The target, a bacterial RmlD-like substrate binding domain-containing protein: MPLDNIPSPSNIIDKLVTYEKIIDVENSLTVIEDMIAVFHKLMEQKATGIFHVTNPGTIRHKEIIEMYQKIVDSSITKEWISNDELVKQGLAVKGRSNNCLQSNNLEKVGIKMRPVKEAVRDTLVKYAKLKENM

The starting binder, a nanobody: QVQLVESGGRLVQTGGSLRLSCAASGDTFRIEIVGWFRQAPGKEREFVAAILWNKPAKYYADSVAGRFTISRDNAKNTVALQMNSLKPEDTAIYYCAALVEESRGNFALYWGQGTQVTVSS

The two are predicted to dock like this:
Amino acid sequence: MPLDNIPSPSNIIDKLVTYEKIIDVENSLTVIEDMIAVFHKLMEQKATGIFHVTNPGTIRHKEIIEMYQKIVDSSITKEWISNDELVKQGLAVKGRSNNCLQSNNLEKVGIKMRPVKEAVRDTLVKYAKLKENM
Amino acid sequence: QVQLVESGGRLVQTGGSLRLSCAASGDTFRIEIVGWFRQAPGKEREFVAAILWNKPAKYYADSVAGRFTISRDNAKNTVALQMNSLKPEDTAIYYCAALVEESRGNFALYWGQGTQVTVSS
Repeated sequence: MPLDNIPSPSNIIDKLVTYEKIIDVENSLTVIEDMIAVFHKLMEQKATGIFHVTNPGTIRHKEIIEMYQKIVDSSITKEWISNDELVKQGLAVKGRSNNCLQSNNLEKVGIKMRPVKEAVRDTLVKYAKLKENM
Repeated sequence: QVQLVESGGRLVQTGGSLRLSCAASGDTFRIEIVGWFRQAPGKEREFVAAILWNKPAKYYADSVAGRFTISRDNAKNTVALQMNSLKPEDTAIYYCAALVEESRGNFALYWGQGTQVTVSS
């Protein structure tokens, strides 16, 4: 799921900030700036085939919001719902897995993406600057 | 599967303008990003511009920022590159490329055959 430095309704940052109640899940994600960098490198190498393009590691939605509060707007508040609580309430199916994939196939072609938490933090800094100028 | 066909490359004079087009066909709903790259003789292929297929974000190399504009027409499945204030240094074969999501997190890279742009002094 892409995460972008540009504020918009389709950006996961804006979705998380808008919703009053959010499921706190741990996921792999792709920062848009880093996807573009991978695109650039794959083309320079004349690469072919299928590539797993995600920032290495995982990040929780709660961690993204905590970074947002520190970097962008400390006044927001959220109600967090665990996945286990949703299963208990019958709102989700037991055994639903988080989408946590390791991103190691790019390294085999000499391309390394920065860790997801570092990438999200940098993206939020840029997001904050763009939001200020809007 | 996605196919890309570039068009619009030709000879122009320094200071002139040119519009390149990239037509996409096939499974175009899975395209995430389309970009333009260029390669001059004896040089490495370099990034020029990119646009997200279904989002407003656009990106440009520093060497073309302010002179080139990337745009898309989703009804026609085309991406265009408007090139203004052309310089001899812009002479290159211009390639259209797309990153297409085949399954979550797994992307395939497709490219076109290229179109020649020549800027004379």

The site had two parts. A target helix presented Ile32, Met35, Ile36, Phe39, His40, Leu42 and Met43, a largely hydrophobic face covered by the binder's CDRs and framework. Beside it, target residues Ile50 to Val53 ran along CDR3, pairing with it through backbone hydrogen bonds. Residues are numbered sequentially along each chain, not by an antibody scheme. Every structure and outcome described here was computed, not measured.

The first mutant combined Ala98Asp and Phe107Ala in CDR3. Ala98 had only grazed target Phe39, while Phe107 lay against target Met35 and Val53 and shared a backbone hydrogen bond with Phe51. This binder was predicted to be a far weaker hit than the parent sequence, and it could not be placed reliably. Losing a large ring and adding a charge near a hydrophobic face could both have been costly.

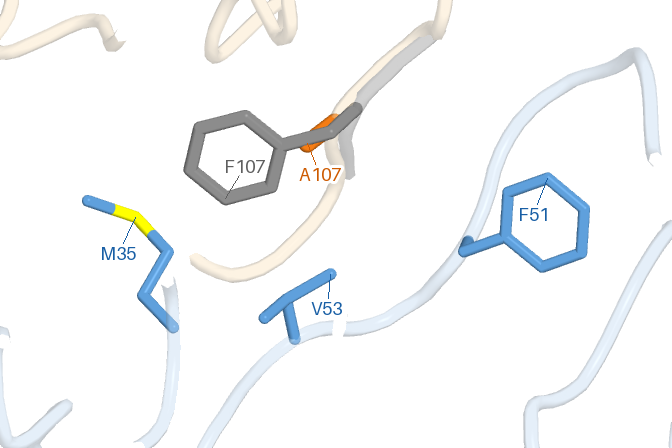
Phe107Ala beside target Met35, Phe51 and Val53, with the old side chain gray, the new one orange and target residues blue. These views use one predicted model apiece and draw its polar contacts as dashes; a bond that most other predictions lack is treated as absent in the text.

Next came Tyr59Met in CDR2 with Glu102Trp in CDR3. Tyr59 had rested on target Ile36, and Glu102 had no consistent partner. In terms of predicted binding, the pair was neither a gain nor a loss. Met59 kept the Ile36 contact and Trp102 reached target Ile50, with no net benefit.

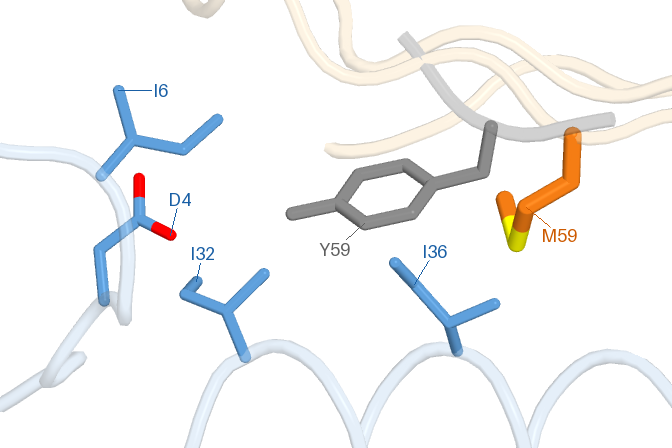
Tyr59Met with target Asp4, Ile6, Ile32 and Ile36.

Arg104Lys altered a CDR3 residue that brushed target Met1, His52 and Asn99. With this change, predicted binding stayed put. The lysine only skimmed Asn99, as might be expected of a conservative swap at the margin of the interface.

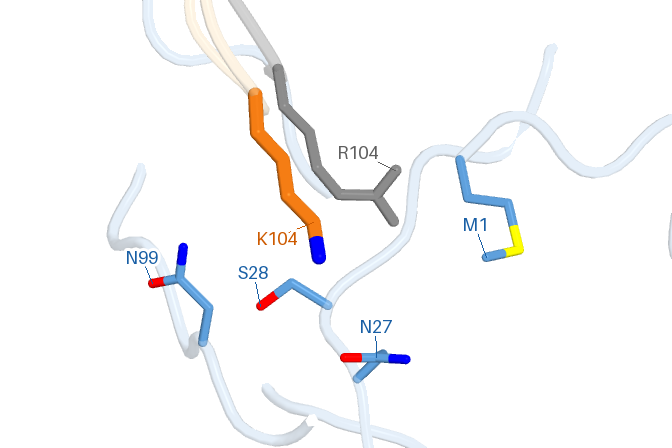
Arg104Lys with target Met1, Asn27, Ser28 and Asn99.

Leu99Glu and Leu109Phe replaced two CDR3 leucines facing the helix: Leu99 on target Met35 and Phe39, and Leu109 on Phe39, Leu42 and Met43. The computed verdict was reduced binding, and no dependable pose emerged. Burying a carboxylate against methionine and phenylalanine seemed the likelier problem, though the two changes were not separated.

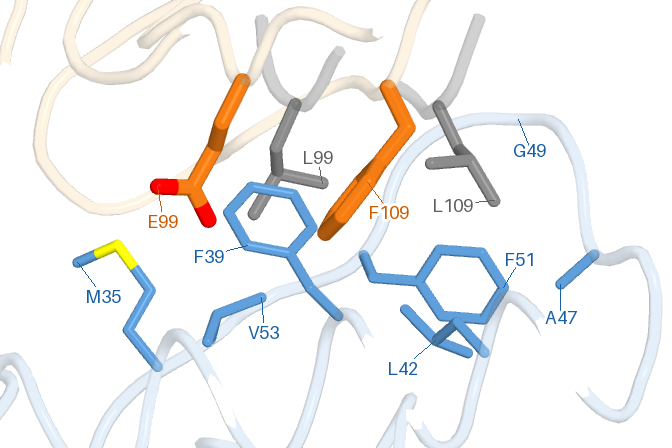
Leu99Glu and Leu109Phe with target Met35, Phe39, Leu42, Phe51 and Val53.

Arg104Ile was then paired with Asn106Pro. Arg104 made only its glancing contacts, whereas Asn106 leaned on target Ile50 and hydrogen-bonded to His52. The mutant was predicted to be a weaker hit than the parent sequence, and its position on the target was uncertain. Proline cannot make that side-chain bond and may have distorted the paired backbone, but the isoleucine could also have contributed.

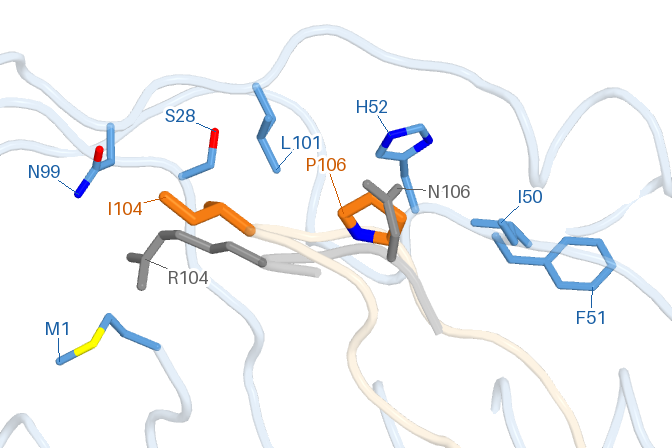
Arg104Ile and Asn106Pro with target Met1, Ser28, Ile50, Phe51, His52 and Asn99.

Leu52Tyr changed a CDR2 residue that sat against target Ile32. For predicted binding, this was a step backward. Without a trustworthy pose the reason remained a guess, but the longer, rigid ring may not have fitted where leucine did.

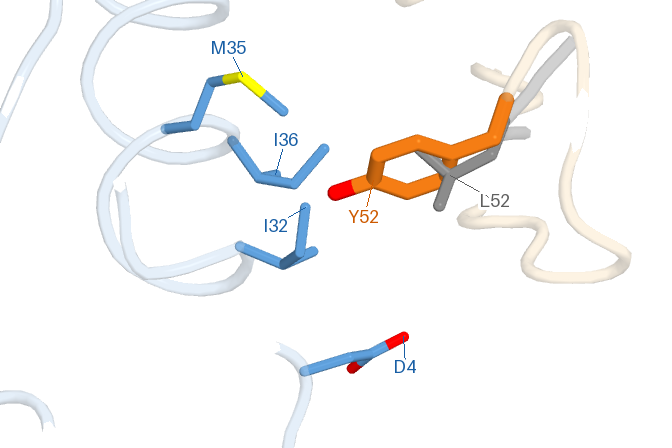
Leu52Tyr with target Asp4, Ile32, Met35 and Ile36.

Leu99Met returned to the leucine lying on target Met35 and Phe39. Predicted binding went up, and this mutant became the parent sequence. Met99 touched the same residues, so the contacts alone did not explain the gain. An unbranched, flexible side chain may have fitted more snugly while staying hydrophobic, as glutamate had not.

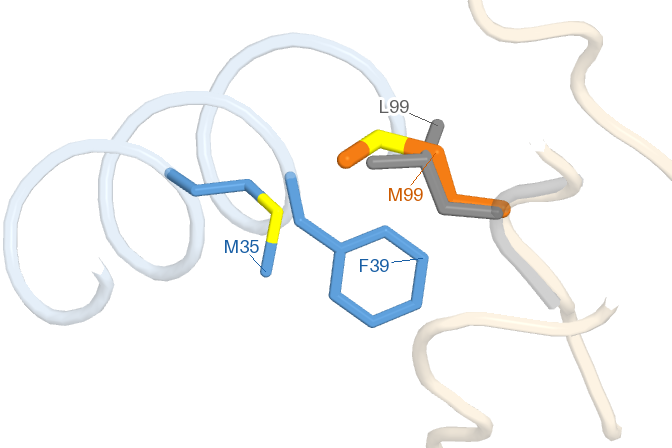
Leu99Met with target Met35 and Phe39.

On that background came Gly105Phe with Leu109Phe. Gly105 had offered only its backbone, hydrogen-bonding to target His52 and Val53. Leu109 by now touched target Leu42, Met43, Ala47, Thr48 and Phe51, with a backbone bond to Gly49. The computed verdict was improved binding, and both changes were carried forward. Phe105 kept the Val53 bond and spread across target Ser28, Leu29, His52 and Thr54, while Phe109 settled among Phe39, Leu42, Met43 and Phe51. The added nonpolar contact presumably outweighed the lost bonds to His52 and Gly49. That Phe109 was accommodated here also pointed to Glu99 as the earlier liability.

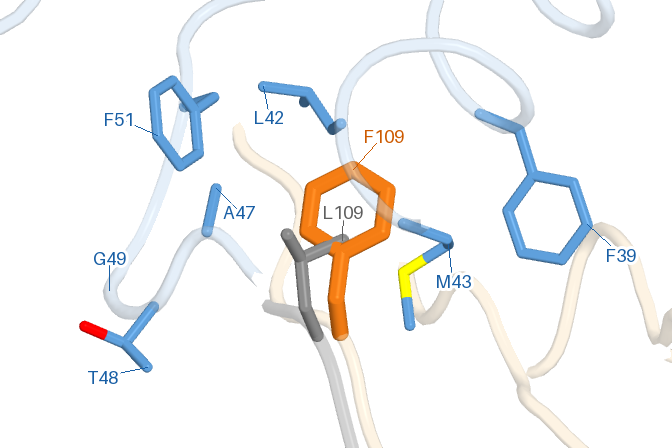
Leu109Phe with target Phe39, Leu42, Met43, Ala47, Thr48, Gly49 and Phe51.

The next mutant joined Glu32Tyr in CDR1 to Lys55Gly in CDR2. Glu32 had lain against target Met35, and Lys55 had loosely approached target Pro2, Asp4, Ser10 and Ile32. This binder was predicted to be a stronger hit and became the new parent sequence. Tyr32 covered target Ile32 as well as Met35, while Gly55 just grazed Ser10. Binder Pro56 gained target Ser8, binder Tyr59 gained Ile32 and Glu33, and binder Arg45 lost its packing against the like-charged target Lys46. A ring probably suited the nonpolar patch better than a carboxylate, and glycine may have let CDR2 settle closer; neither could be credited alone.

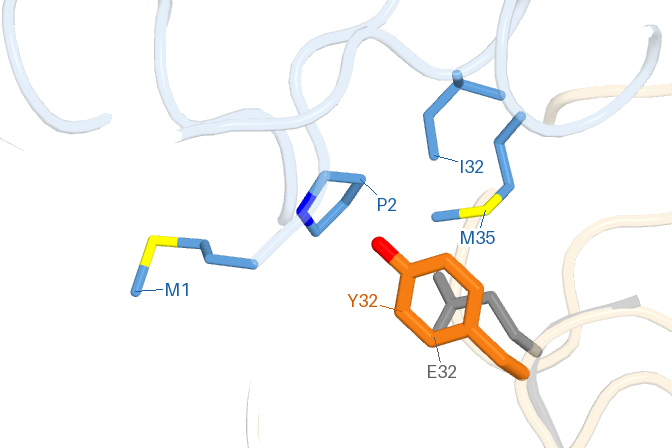
Glu32Tyr with target Met1, Pro2, Ile32 and Met35.

Asn106Asp put a charge on a residue that was then hydrogen-bonded to target His52 and Ser103. In terms of predicted binding, it was neither a gain nor a loss. Asp106 retained the His52 bond and exchanged the serine bond for contact with target Ile50, suggesting that either small polar side chain could serve.

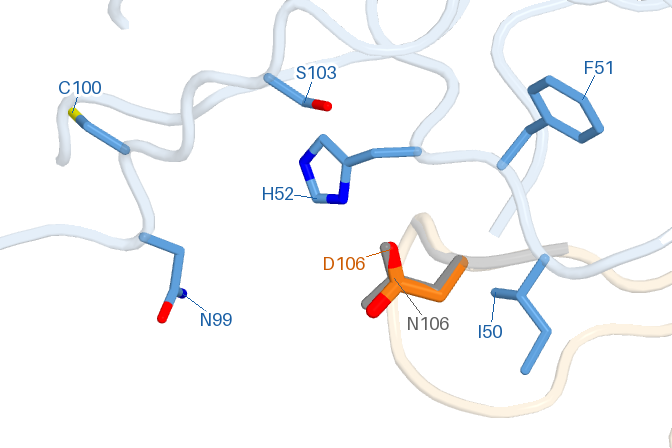
Asn106Asp with target Ile50, Phe51, His52, Asn99 and Ser103.

Asn106Asp was tried again with Ser103Arg, which replaced a binder serine that had no lasting contact; the parent's Asn106 still had its bonds to target His52 and Ser103. Predicted binding stayed where it was. Asp106 behaved as before and Arg103 found no partner, probably remaining in solvent. A few contacts slipped at little apparent cost, including that of binder Phe105 with target His52.

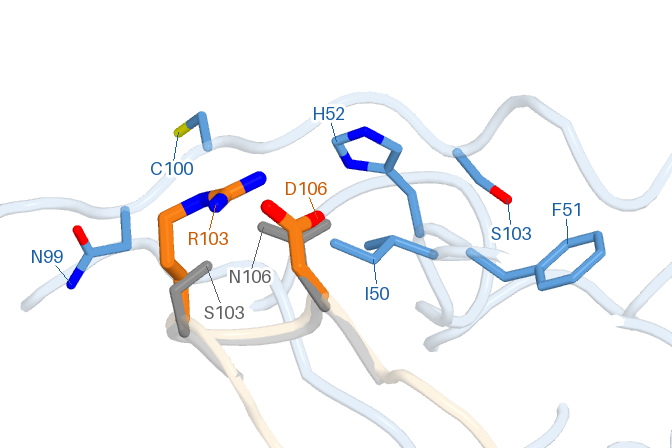
Ser103Arg and Asn106Asp with target Ile50, Phe51, His52, Asn99 and Ser103.

Arg104Ala was combined with the reversion Phe109Leu. Arg104 now skimmed target Asn27, Ser28 and Asn98, and Phe109 nestled against Phe39, Leu42, Met43 and Phe51. The computed verdict was unchanged binding. Ala104 made no stable contact, and Leu109 gave up Phe39 but reached Ala47. Either hydrophobe seemed adequate at 109, which suggested, without proving it, that Phe105 had supplied most of the earlier pair's gain.

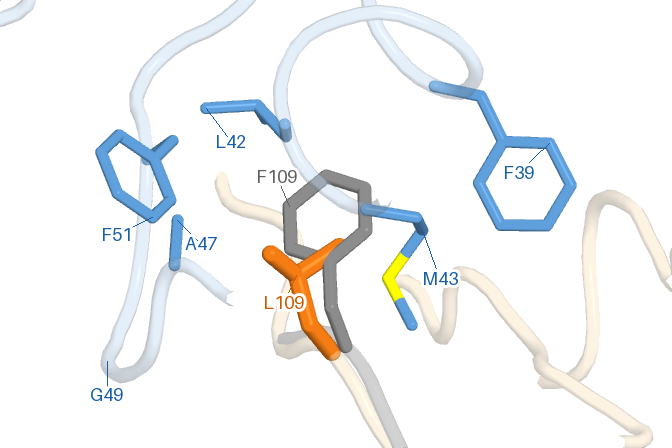
Phe109Leu with target Phe39, Leu42, Met43, Ala47, Gly49 and Phe51.

Ala108Glu lengthened a CDR3 residue that had been just within reach of target Gly49 and Ile50. The mutant was predicted to be a hit comparable to the parent sequence. Glu108 lay along Ile50, perhaps with its charge exposed. Elsewhere, binder Tyr59 gained a hydrogen bond to target Asp4 and binder Ala50 lost touch with Phe39.

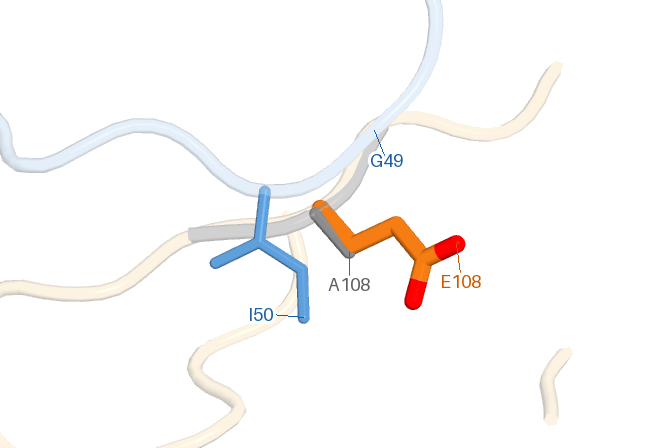
Ala108Glu with target Gly49 and Ile50.

Gly35Arg in CDR1 came with Glu102Met. Gly35 had lightly touched target Phe39, and Glu102 by this stage rested on target Ile50. For predicted binding, the pair was a step backward. Met102 kept the Ile50 contact, and Arg35 pressed against Phe39 and His40, hydrogen-bonding to the latter. However, binder Ile33 lost target Ile36 and Phe39, binder Phe37 also lost Phe39, and the Glu44 side chains of the two proteins came close. The arginine had probably wedged the hydrophobic surfaces apart, a cost that new hydrogen bonds did not repay, although it was not tested alone.

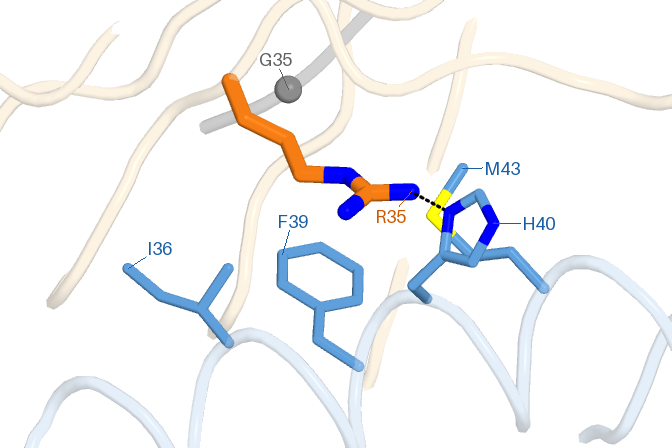
Gly35Arg with target Ile36, Phe39, His40 and Met43.

Ala57Gly trimmed a CDR2 residue in faint contact with target Asp4, Ile6 and Ile32. Predicted binding stayed put. Gly57 remained near Asp4 and Ile6, while binder Tyr59 traded its contact with target Glu33 for a hydrogen bond to Asp4. The methyl group apparently mattered little.

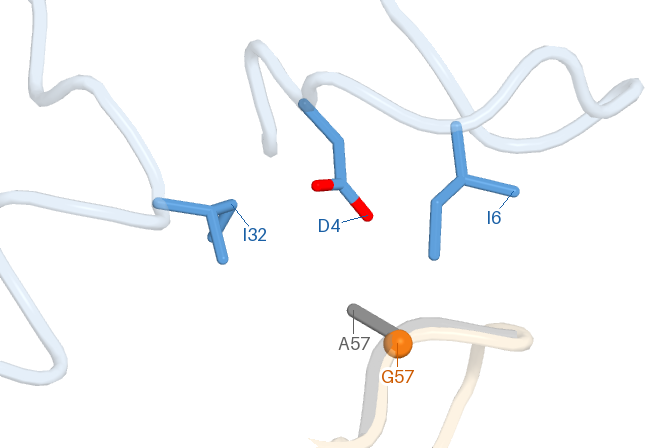
Ala57Gly with target Asp4, Ile6 and Ile32.

The best design carried Glu32Tyr, Lys55Gly, Leu99Met, Gly105Phe and Leu109Phe. It was predicted to bind far better than the starting nanobody, although its modelled interface was only moderately confident.

Its sequence was: QVQLVESGGRLVQTGGSLRLSCAASGDTFRIYIVGWFRQAPGKEREFVAAILWNGPAKYYADSVAGRFTISRDNAKNTVALQMNSLKPEDTAIYYCAAMVEESRFNFAFYWGQGTQVTVSS

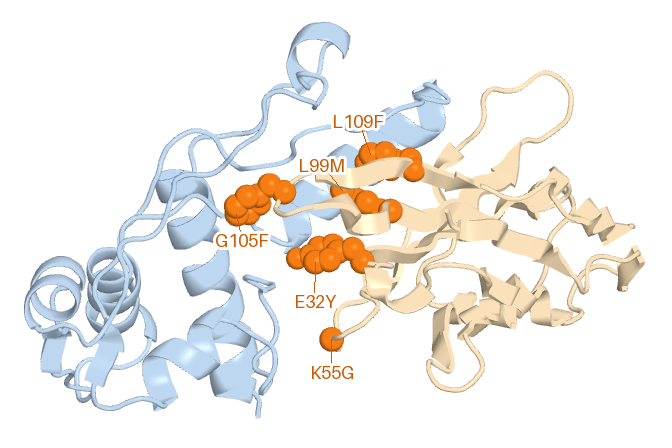
The final complex, with the target pale blue, the binder pale orange and side chains that differ from the start as orange spheres.

The predictions favored a close hydrophobic fit over the target helix, centered on Met35, Phe39 and Met43 and supported by binder Ile33, Phe37 and Ala97. They preferred methionine at binder position 99, accepted leucine or phenylalanine at 109, and favored leucine over tyrosine at 52. Tyr32, together with Gly55, suited the end of the site around target Ile32. Along target Phe51 to Val53, the favored CDR3 kept its backbone pairing, with aromatic rings at 105 and 107 and asparagine or aspartate at 106 to bond with His52. Binder positions 57, 103, 104 and 108 looked tolerant but offered no evident gain. The features to avoid, each inferred from a paired change, were acidic residues at 98 or 99, loss of the ring at 107, proline at 106, and a bulky, charged side chain at 35, where the binder closed over target Phe39.